The target is a putative secreted protein from Ixodes.

Target sequence: MENLLPFLLVYIAVCGSVANAQLLSYNTSHTYLEQALRRFVEYYRLDPMTLPNVNQSFERRVFFTRFRGQATLTNGSLVGLSTVHRTEYFHFSATRKGIYVHADFGAGPLQLLYAGDVTLIGMTYAVDVVIAIQKIRVILEVVE

Starting binder: MKRIIITITVTIPDDDEEEEVEATFIIESPDGDPDNIKITITISGKDNPKLRLIAILLLKIYRN

Co-folded model of the target and the binder:
């Protein structure tokens, strides 16, 4: 699933080309793209989206002493990409000189979930990570 | 020059404030050569544990 970026870029370009060829209005083009993104999320089963494991060290200062810790996070999940929605901007143009795409997407609310262990001061604690994400915004711009 | 710019902004709530981490991916092909592609990645945001995890995940999205 992590190799979806090229497919997403092609998919957006194709959907933008279809919208342009059908002479869709500004608002109609945004609705078409929103539904296309929702179909993409459904087809690739991105909600919930499985996230890669994370193994990361960190430092935390307590008074005048710095302590080094380690976080090992597994079973990662991002919940909520099905909330992908229309933004104010979608612009596609194609000429003999090249194509131009400007696409602005949003999603939210979402949840970021992990299970894991945090080691600090030689002690290991089991943790559940729940991070609320109010929104994710993606701006794609292709210039030729 | 051909260029693809992807800007991803993730907003989380924090005590009645919104905190953001932003990742920008710039993919360039100066002469249109698929074998000569330059990728620039910038990430900005406050240094706290939640935003750091999100930044790490944004970098992993690029890698695959």
């Amino acid at each position: 699933m992590e190799n979806l970026l090229p497919f997403l870029l092609v998919y957006i370009a194709v959907c933008g080309s279809v919208a342009n060829a059908q002479l869709l209005s500004y608002n109609t083009s945004h609705t078409y793209l929103e539904q296309a993104l929702r179909r993409f999320v459904e087809y690739y089963r991105l909600d919930p989206m499985t996230l890669p494991n994370v193994n990361q060290s960190f430092e935390r200062r307590v008074f005048f002493t710095r302590f080094r810790g380690q976080a090992t996070l597994t079973n990662g999940s991002l919940v909520g990409l099905s909330t992908v929605h229309r933004t104010e901007y979608f612009h596609f143009s194609a000429t003999r000189k090249g194509i131009y795409v400007h696409a602005d997407f949003g999603a939210g609310p979402l949840q970021l979930l992990y299970a894991g262990d945090v080691t600090l001061i030689g002690m290991t604690y089991a943790v559940d990570v729940v991070i609320a994400i109010q929104k994710i915004r993606v701006i794609l711009e292709v210039v030729e | 020059m051909k260029r693809i710019i992807i800007t991803i902004t993730v907003t989380i709530p924090d005590d009645d404030e919104e905190e953001e981490v932003e990742a920008t991916f710039i993919i360039e092909s100066p002469d249109g050569d698929p074998d000569n592609i330059k990728i620039t990645i910038t990430i900005s945001g406050k240094d706290n544990p939640k935003l750091r995890l999100i930044a790490i995940l944004l970098l992993k999205i690029y890698r695959n």

All structures and binding effects described here come from computed models of the complex, not from measurements.

The first design is T7N/T9I/N64E. T7 and T9, in the binder's first strand, form backbone hydrogen bonds with target I139 and R137, and the terminal N64 forms one with target N3. For this variant, the predicted binding affinity declines. The strand bonds survive, but E64 only grazes target E2 and N3, and binder L53 loses target Y114. An acidic side chain near target E2 may be unfavorable, although the substitutions cannot be separated. The starting binder remains the running best.

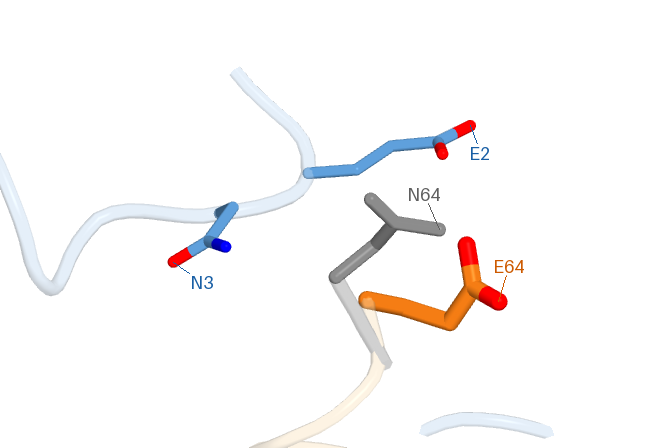
N64E beside target E2 and N3, with the old side chain in gray, the new one in orange and target residues in blue. In every panel, a dashed line is a polar contact in that particular model; the discussion ignores those that don't recur across predictions.

Next comes I4W/I8L/L53N. In the first strand, I4 rests against target V142 and I8 against target V138, while L53, in the binder's helix, meets target V54, L73, L112 and Y114. For binding to the target, the combination is predicted to be very harmful, and no reliable complex emerges. Tryptophan may crowd its site, leucine suits a strand less well than isoleucine, and asparagine brings a polar group to a hydrophobic patch. Any of these could be responsible.

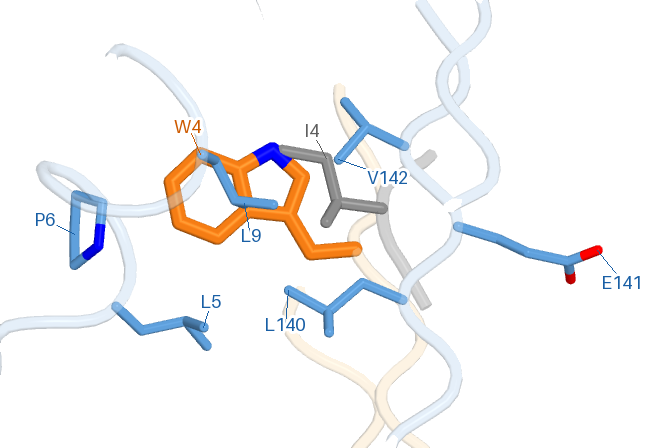
I4W with target L5, P6, L9 and L140 to V142.

I8E/I12S replaces the first-strand isoleucines that contact target V138 and I133. Following these substitutions, the binder is expected to bind far less tightly. The model cannot place it with confidence, plausibly because charged and polar side chains are costly to bury against aliphatic partners.

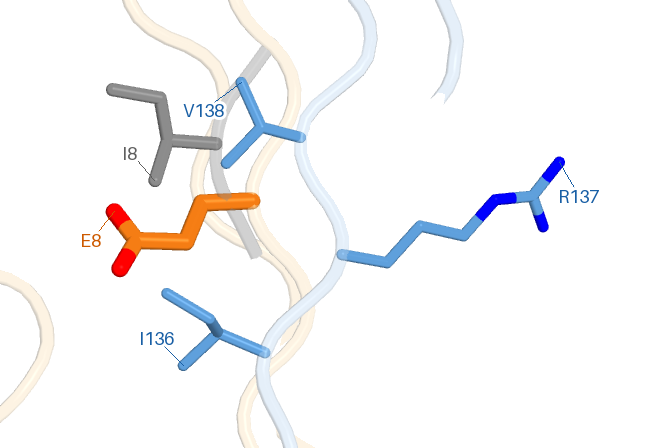
I8E with target I136, R137 and V138.

L53Y alters only the helix leucine that sits among target V54, L73, L112 and Y114. For the L53Y variant, the computed affinity falls. Tyrosine keeps target L73 and Y114 and reaches I131, but gives up V54 and L112. Binder K50 and I56 lose their contacts, while K60 and I61 gain some farther along the helix. The larger ring probably changes how the helix sits, at a net cost.

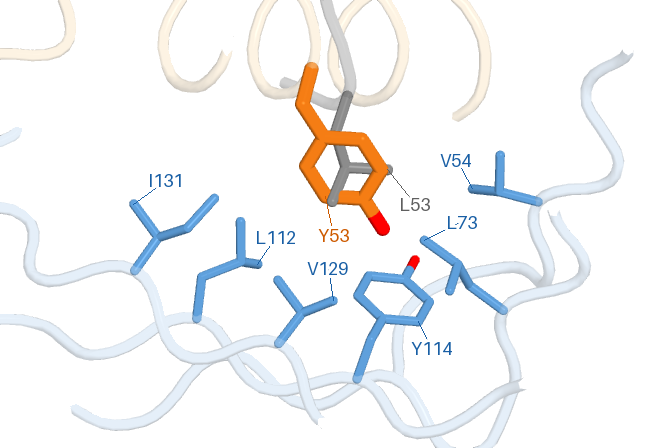
L53Y among target V54, L73, L112, Y114, V129 and I131.

K2R/I5L/I6Y changes the beginning of the first strand. K2 lies against target E144, I5 pairs through its backbone with target E141, and I6 touches target L5 and L140. The set is predicted to be severely harmful to binding. No dependable pose is found. Arginine preserves the charge at position 2, so likelier causes are the bulk of tyrosine and the loss of β-branched residues, which favor an extended backbone.

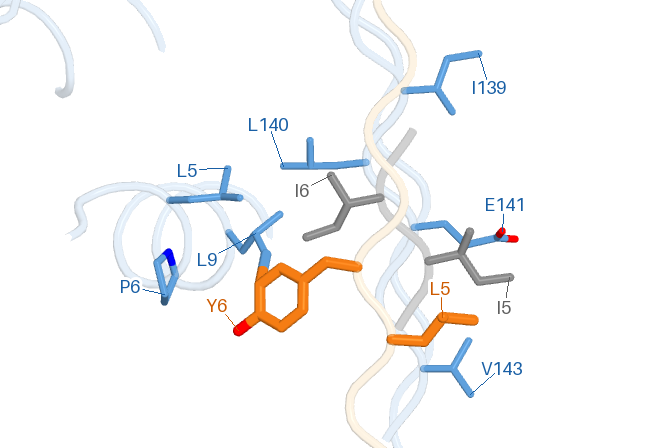
I6Y and I5L near target L5, P6, L9, I139 to E141 and V143.

In I4V/T7V/N64E, the original residues contact target V142, the backbone of target I139 and the backbone of target N3, respectively. This binder is expected to bind less tightly than the running best. Both valines preserve the strand contacts, but E64 lies close to the like-charged target E2. The helix also trades contacts, with binder L53 losing target L112 and Y114. Both designs containing N64E fare worse, which suggests charge repulsion without isolating it.

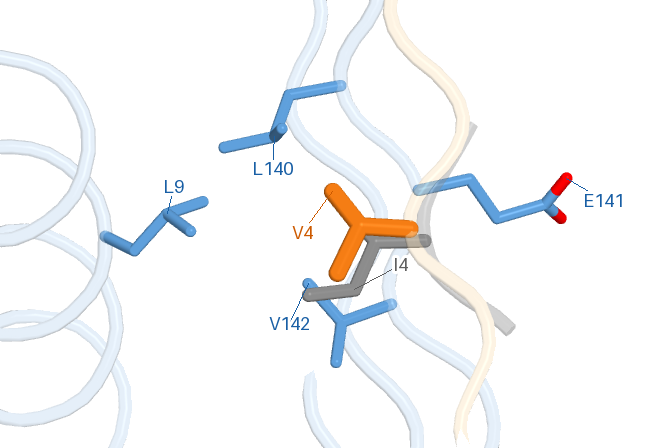
I4V with target L9, L140, E141 and V142.

E18A/K50R involves the second strand, where E18 touches and hydrogen bonds to target Q134, and the helix, where K50 leans on target I131. The predicted affinity holds about steady. Alanine hardly reaches target Q134, while arginine maintains the contact with target I131. The hydrogen bond therefore seems dispensable, unless arginine offsets its loss. The running best is unchanged.

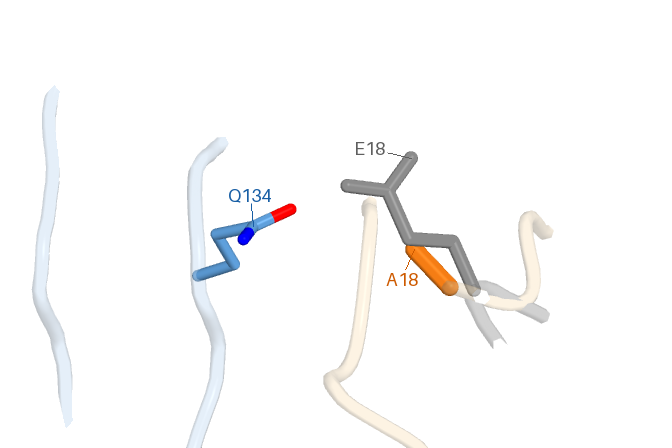
E18A beside target Q134.

P13E replaces the proline at the end of the first strand, which rests on target A132. For binding to the target, P13E is predicted to be beneficial. Glutamate only brushes target A132, so its contacts do not explain the gain. One possibility is that removing proline's ring lets the end of the strand adopt a more comfortable conformation. This design becomes the running best.

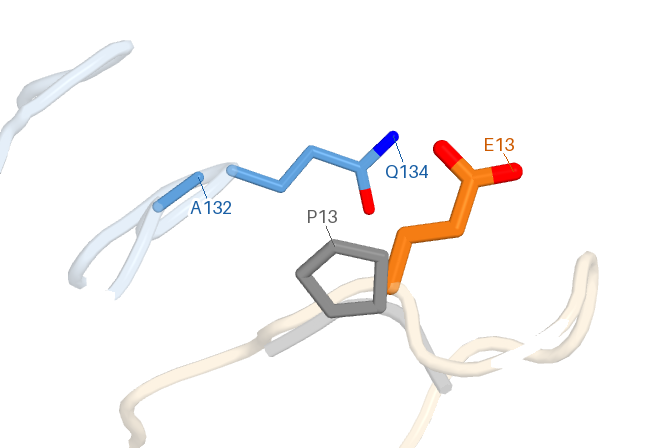
P13E near target A132 and Q134.

R3Q/I4L/I54V is made on that new background. R3 pairs with the backbone of target V143, I4 now contacts target Y11, and I54, in the helix, lightly touches target L112 and I131. Following the substitutions, binding is expected to weaken. Q3 retains the backbone bond, L4 meets target L9 instead, and binder I12 gains target I131, but binder V54 makes no lasting contact. The shorter helix residue or the altered shape at position 4 may loosen the fit.

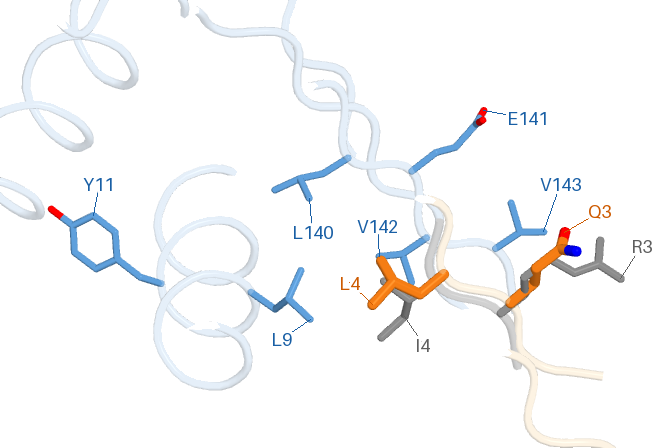
I4L and R3Q with target L9, Y11 and L140 to V143.

I6L/V10N changes first-strand residues that touch target L140 (from I6) and target I133 and I136 (from V10). For this variant, the predicted affinity drops steeply, and the binder has no trustworthy position on the target. An amide is a poor partner for isoleucines, and both substitutions remove β-branching, so the packing and the strand itself may suffer together.

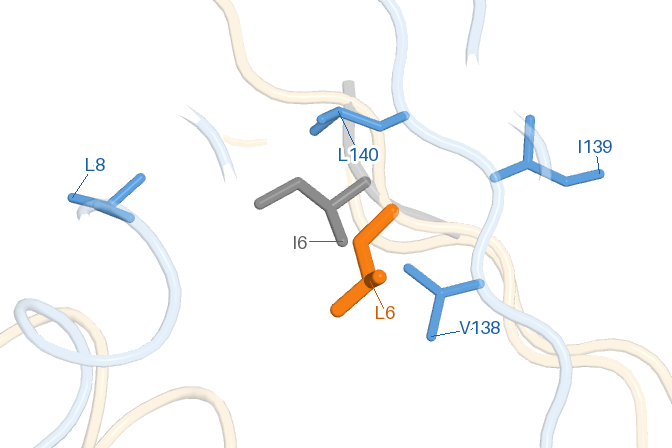
I6L near target L8, V138, I139 and L140, with the variant superimposed on the earlier design's pose.

I8Q/K60R alters the strand residue facing target V138 and the helix lysine lying across target P52 and V54. The pair is predicted to be very harmful to binding. Again the complex cannot be modelled reliably. K60R is chemically conservative, which points toward the polar glutamine. Leucine, glutamate and glutamine at position 8 all accompany large losses, though never alone, so this site may need the shape of isoleucine as well as its hydrophobicity.

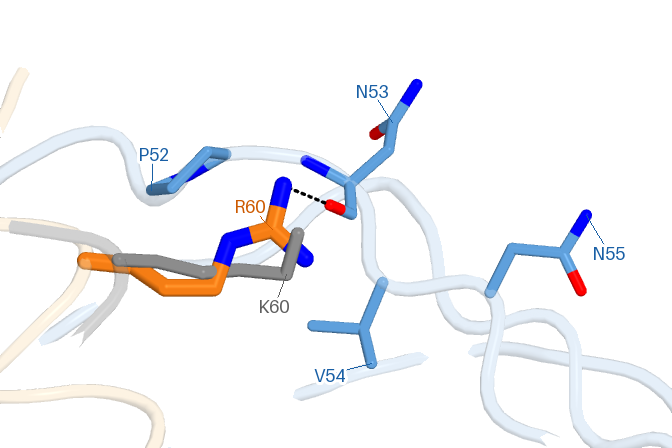
K60R beside target P52, N53, V54 and N55.

In K2L/I5T/T40E, K2 contacts target E144 and forms a salt bridge with it, I5 pairs with the backbone of target E141, and T40, in the third strand, has no regular contact with the target. Following these substitutions, the binder is expected to bind more tightly. L2 only skims target V142 to E144, T5 keeps the backbone bond, and E40 stays clear of the target. The salt bridge is evidently not essential in the model. Threonine retains β-branching and may suit the polar surroundings of target E141, but the contacts offer no clear explanation. All three substitutions are carried into the new running best.

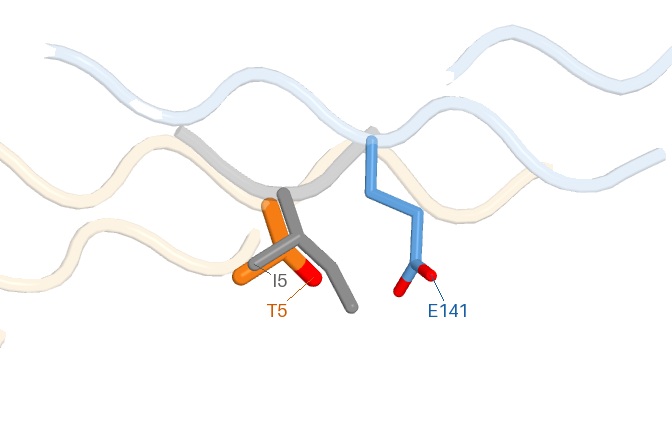
I5T beside target E141.

K50F/I61T changes two helix residues: K50, which lies against target I131, and I61, which just reaches target N3. For this variant, the computed affinity declines. Both new residues make much the same contacts as the old, leaving the cause uncertain. Phenylalanine may fit less well than a flexible lysine or arginine, or threonine, a poor helix former, may unsettle the helix. Neither is kept.

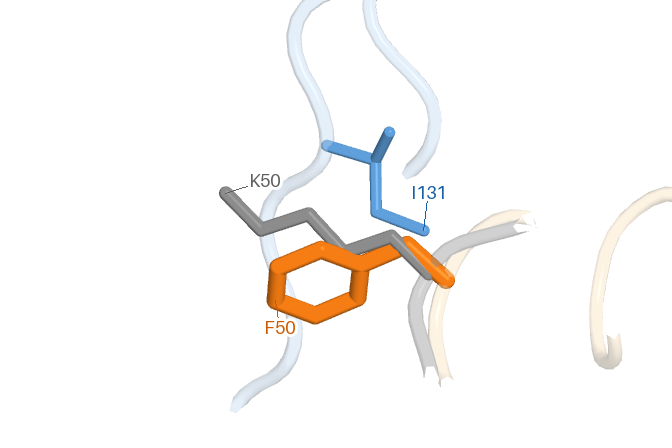
K50F against target I131.

L57V/Y62I also lies in the helix. L57 contacts target P52, L112 and Y114, whereas Y62 has only a glancing contact with target N3. For binding to the target, the pair is predicted to be beneficial. V57 meets target L51 and Y114, and I62 remains marginal. Elsewhere, binder I54 gains target I133 and binder E18 regains its hydrogen bond to target Q134, while binder L53 loses target Y114. A smaller residue at position 57 may let the helix settle more favorably, though position 62 could also contribute. This design becomes the running best.

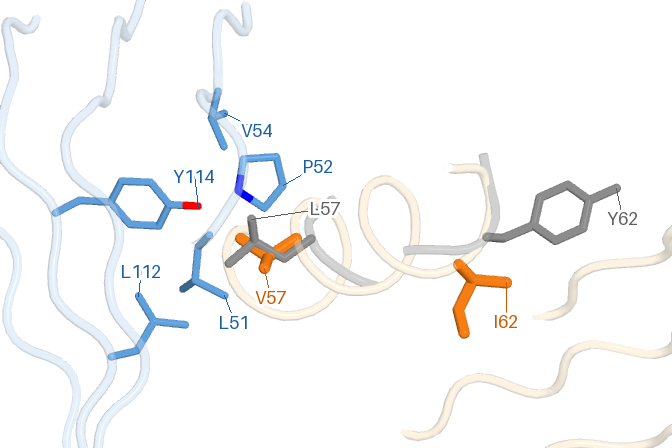
L57V and Y62I, with target L51, P52, V54, L112 and Y114 drawn.

In L2I/E18M/I54V, L2 skims target V142 to E144, E18 hydrogen bonds to target Q134, and I54 rests on target I133. This binder is expected to bind less tightly than the running best. I2 remains peripheral, and M18 touches target Q134 without a hydrogen bond. Binder V54 loses target I133 and only grazes L112 and I131, although binder L53 gains target I131. Since E18A was tolerated alongside K50R, and both designs with I54V fare worse, the shortened helix side chain is the likeliest cause.

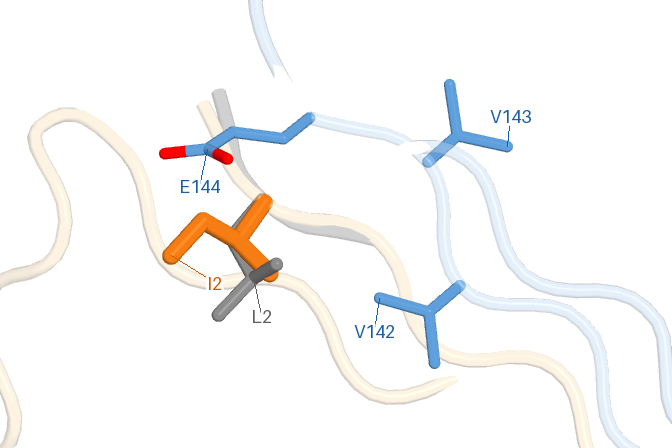
L2I near target V142, V143 and E144.

T9I/D35E combines a change at the strand residue paired with target R137 and one at a loop residue with no persistent target contact. For this variant, the predicted affinity is essentially unchanged. I9 keeps the backbone bond, as expected of another β-branched residue, and E35 stays off the interface. The hydrogen bond from binder E18 to target Q134 disappears at no apparent cost. The running best stands.

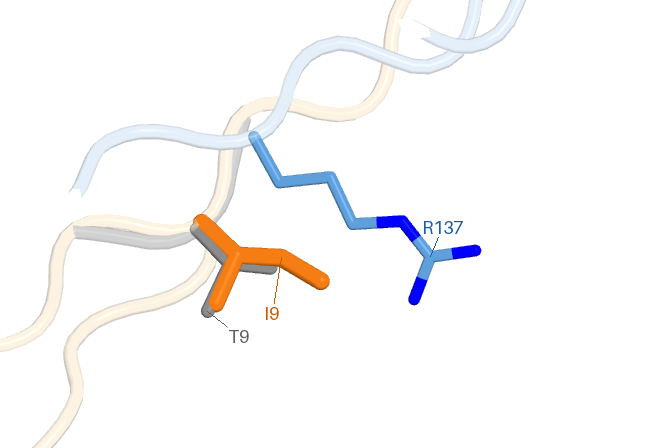
T9I beside target R137.

I37A shortens a loop residue that makes no sustained contact with the target. For binding, I37A is predicted to be harmful. Alanine likewise stays off the target. Binder E18 loses its hydrogen bond to target Q134, but the preceding design tolerated that loss. The effect is probably indirect, perhaps because isoleucine supports the binder's own fold.

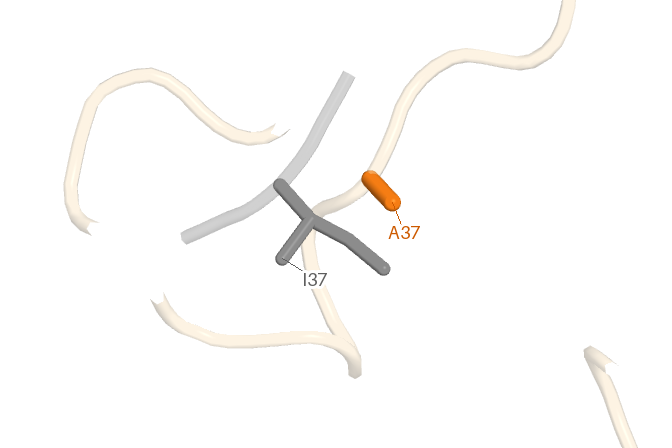
I37A, with the earlier binder superimposed on the variant's pose and no target residue near enough to draw.

In T9I/T11D/T42I, T9 pairs with target R137, T11 makes backbone bonds and packing contacts with target Q134 and K135, and T42, in the third strand, has no regular target contact. Following these substitutions, the binder is expected to bind less tightly. The backbone bonds persist and I42 remains off the interface, but D11 no longer packs against target Q134. Binder E13 takes over from E18 at target Q134, and binder I54 loses target I133. T9I was tolerated with D35E, so suspicion falls on T42I or, more plausibly, T11D, since aspartate is a poor strand former even beside the oppositely charged target K135.

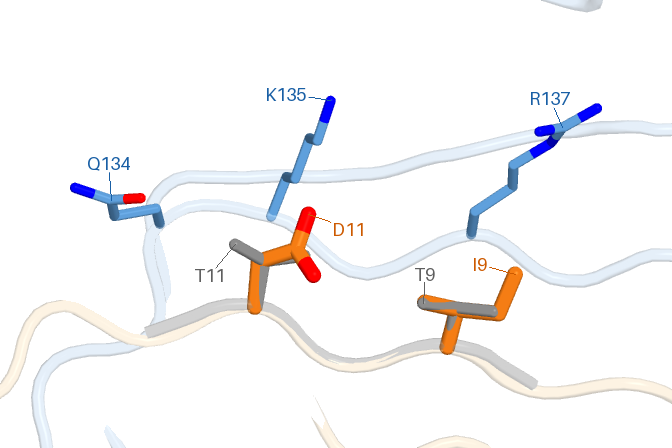
T11D and T9I with target Q134, K135 and R137.

R3H/I6F/T11P spans the first strand. R3 pairs with target V143, I6 touches target L5 and L140, and T11 pairs with target Q134 and K135. For this variant, the predicted affinity falls sharply. The binder shifts along the target: its M1 now pairs with target V143 and its H3 with target E141, while F6 meets target V138 and P11 meets target A132. The strand has slipped by two residues. Proline lacks the backbone NH used in strand pairing, and phenylalanine may be too large for the original site, so either could drive the slip.

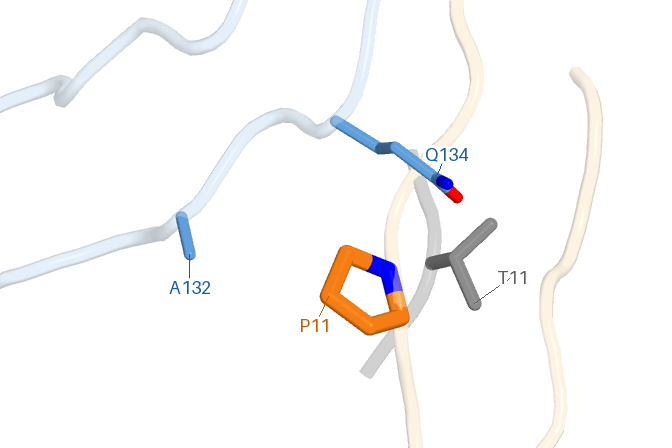
T11P near target A132 and Q134, with the earlier binder superimposed on the variant's pose.

The best design overall carries K2L/I5T/P13E/T40E/L57V/Y62I. Its interface is modelled with confidence, and it is predicted to bind far better than the starting binder.

Final sequence: MLRITITITVTIEDDDEEEEVEATFIIESPDGDPDNIKIEITISGKDNPKLRLIAIVLLKIIRN

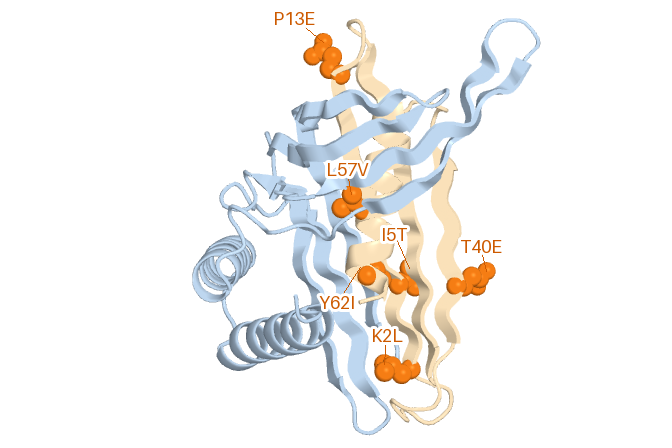
The final complex, with the target in pale blue, the binder in pale orange and the side chains that differ from the start as orange spheres.

The predictions favor a binder whose strand pairs with target Q134 to V143 through the backbone at binder positions 3, 5, 7, 9 and 11. Threonine serves well at positions 5 to 11 of this series, and isoleucine appears acceptable at 9. The alternating residues are best kept β-branched and hydrophobic: binder I4 against target L9 and V142, I6 against target L5 and L140, I8 against target V138, V10 against target I133 and I136, and I12 against target I133. Every design that changes position 6 or 8 has a large predicted loss, though always with other substitutions present.

On the binder's helix, the models favor aliphatic side chains of moderate size: L53 against target V54 and L73, I54 against target I133, I56 against target V54 and Q56, V57 against target L51 and Y114, and I61 against target M49 and P52. Long, flexible basic residues flank them, with binder K50 on target I131 and binder K60 on target P52 and V54. Glutamate is preferred to proline at binder position 13, and the side-chain bonds to target Q134 and E144 appear optional.

The predictions argue most directly against tyrosine at binder position 53 and alanine at 37. With less certainty, they disfavor polar or aromatic residues on the strand's hydrophobic face, aspartate or proline at 11, a shorter side chain at 54, and a negative charge at 64 beside target E2.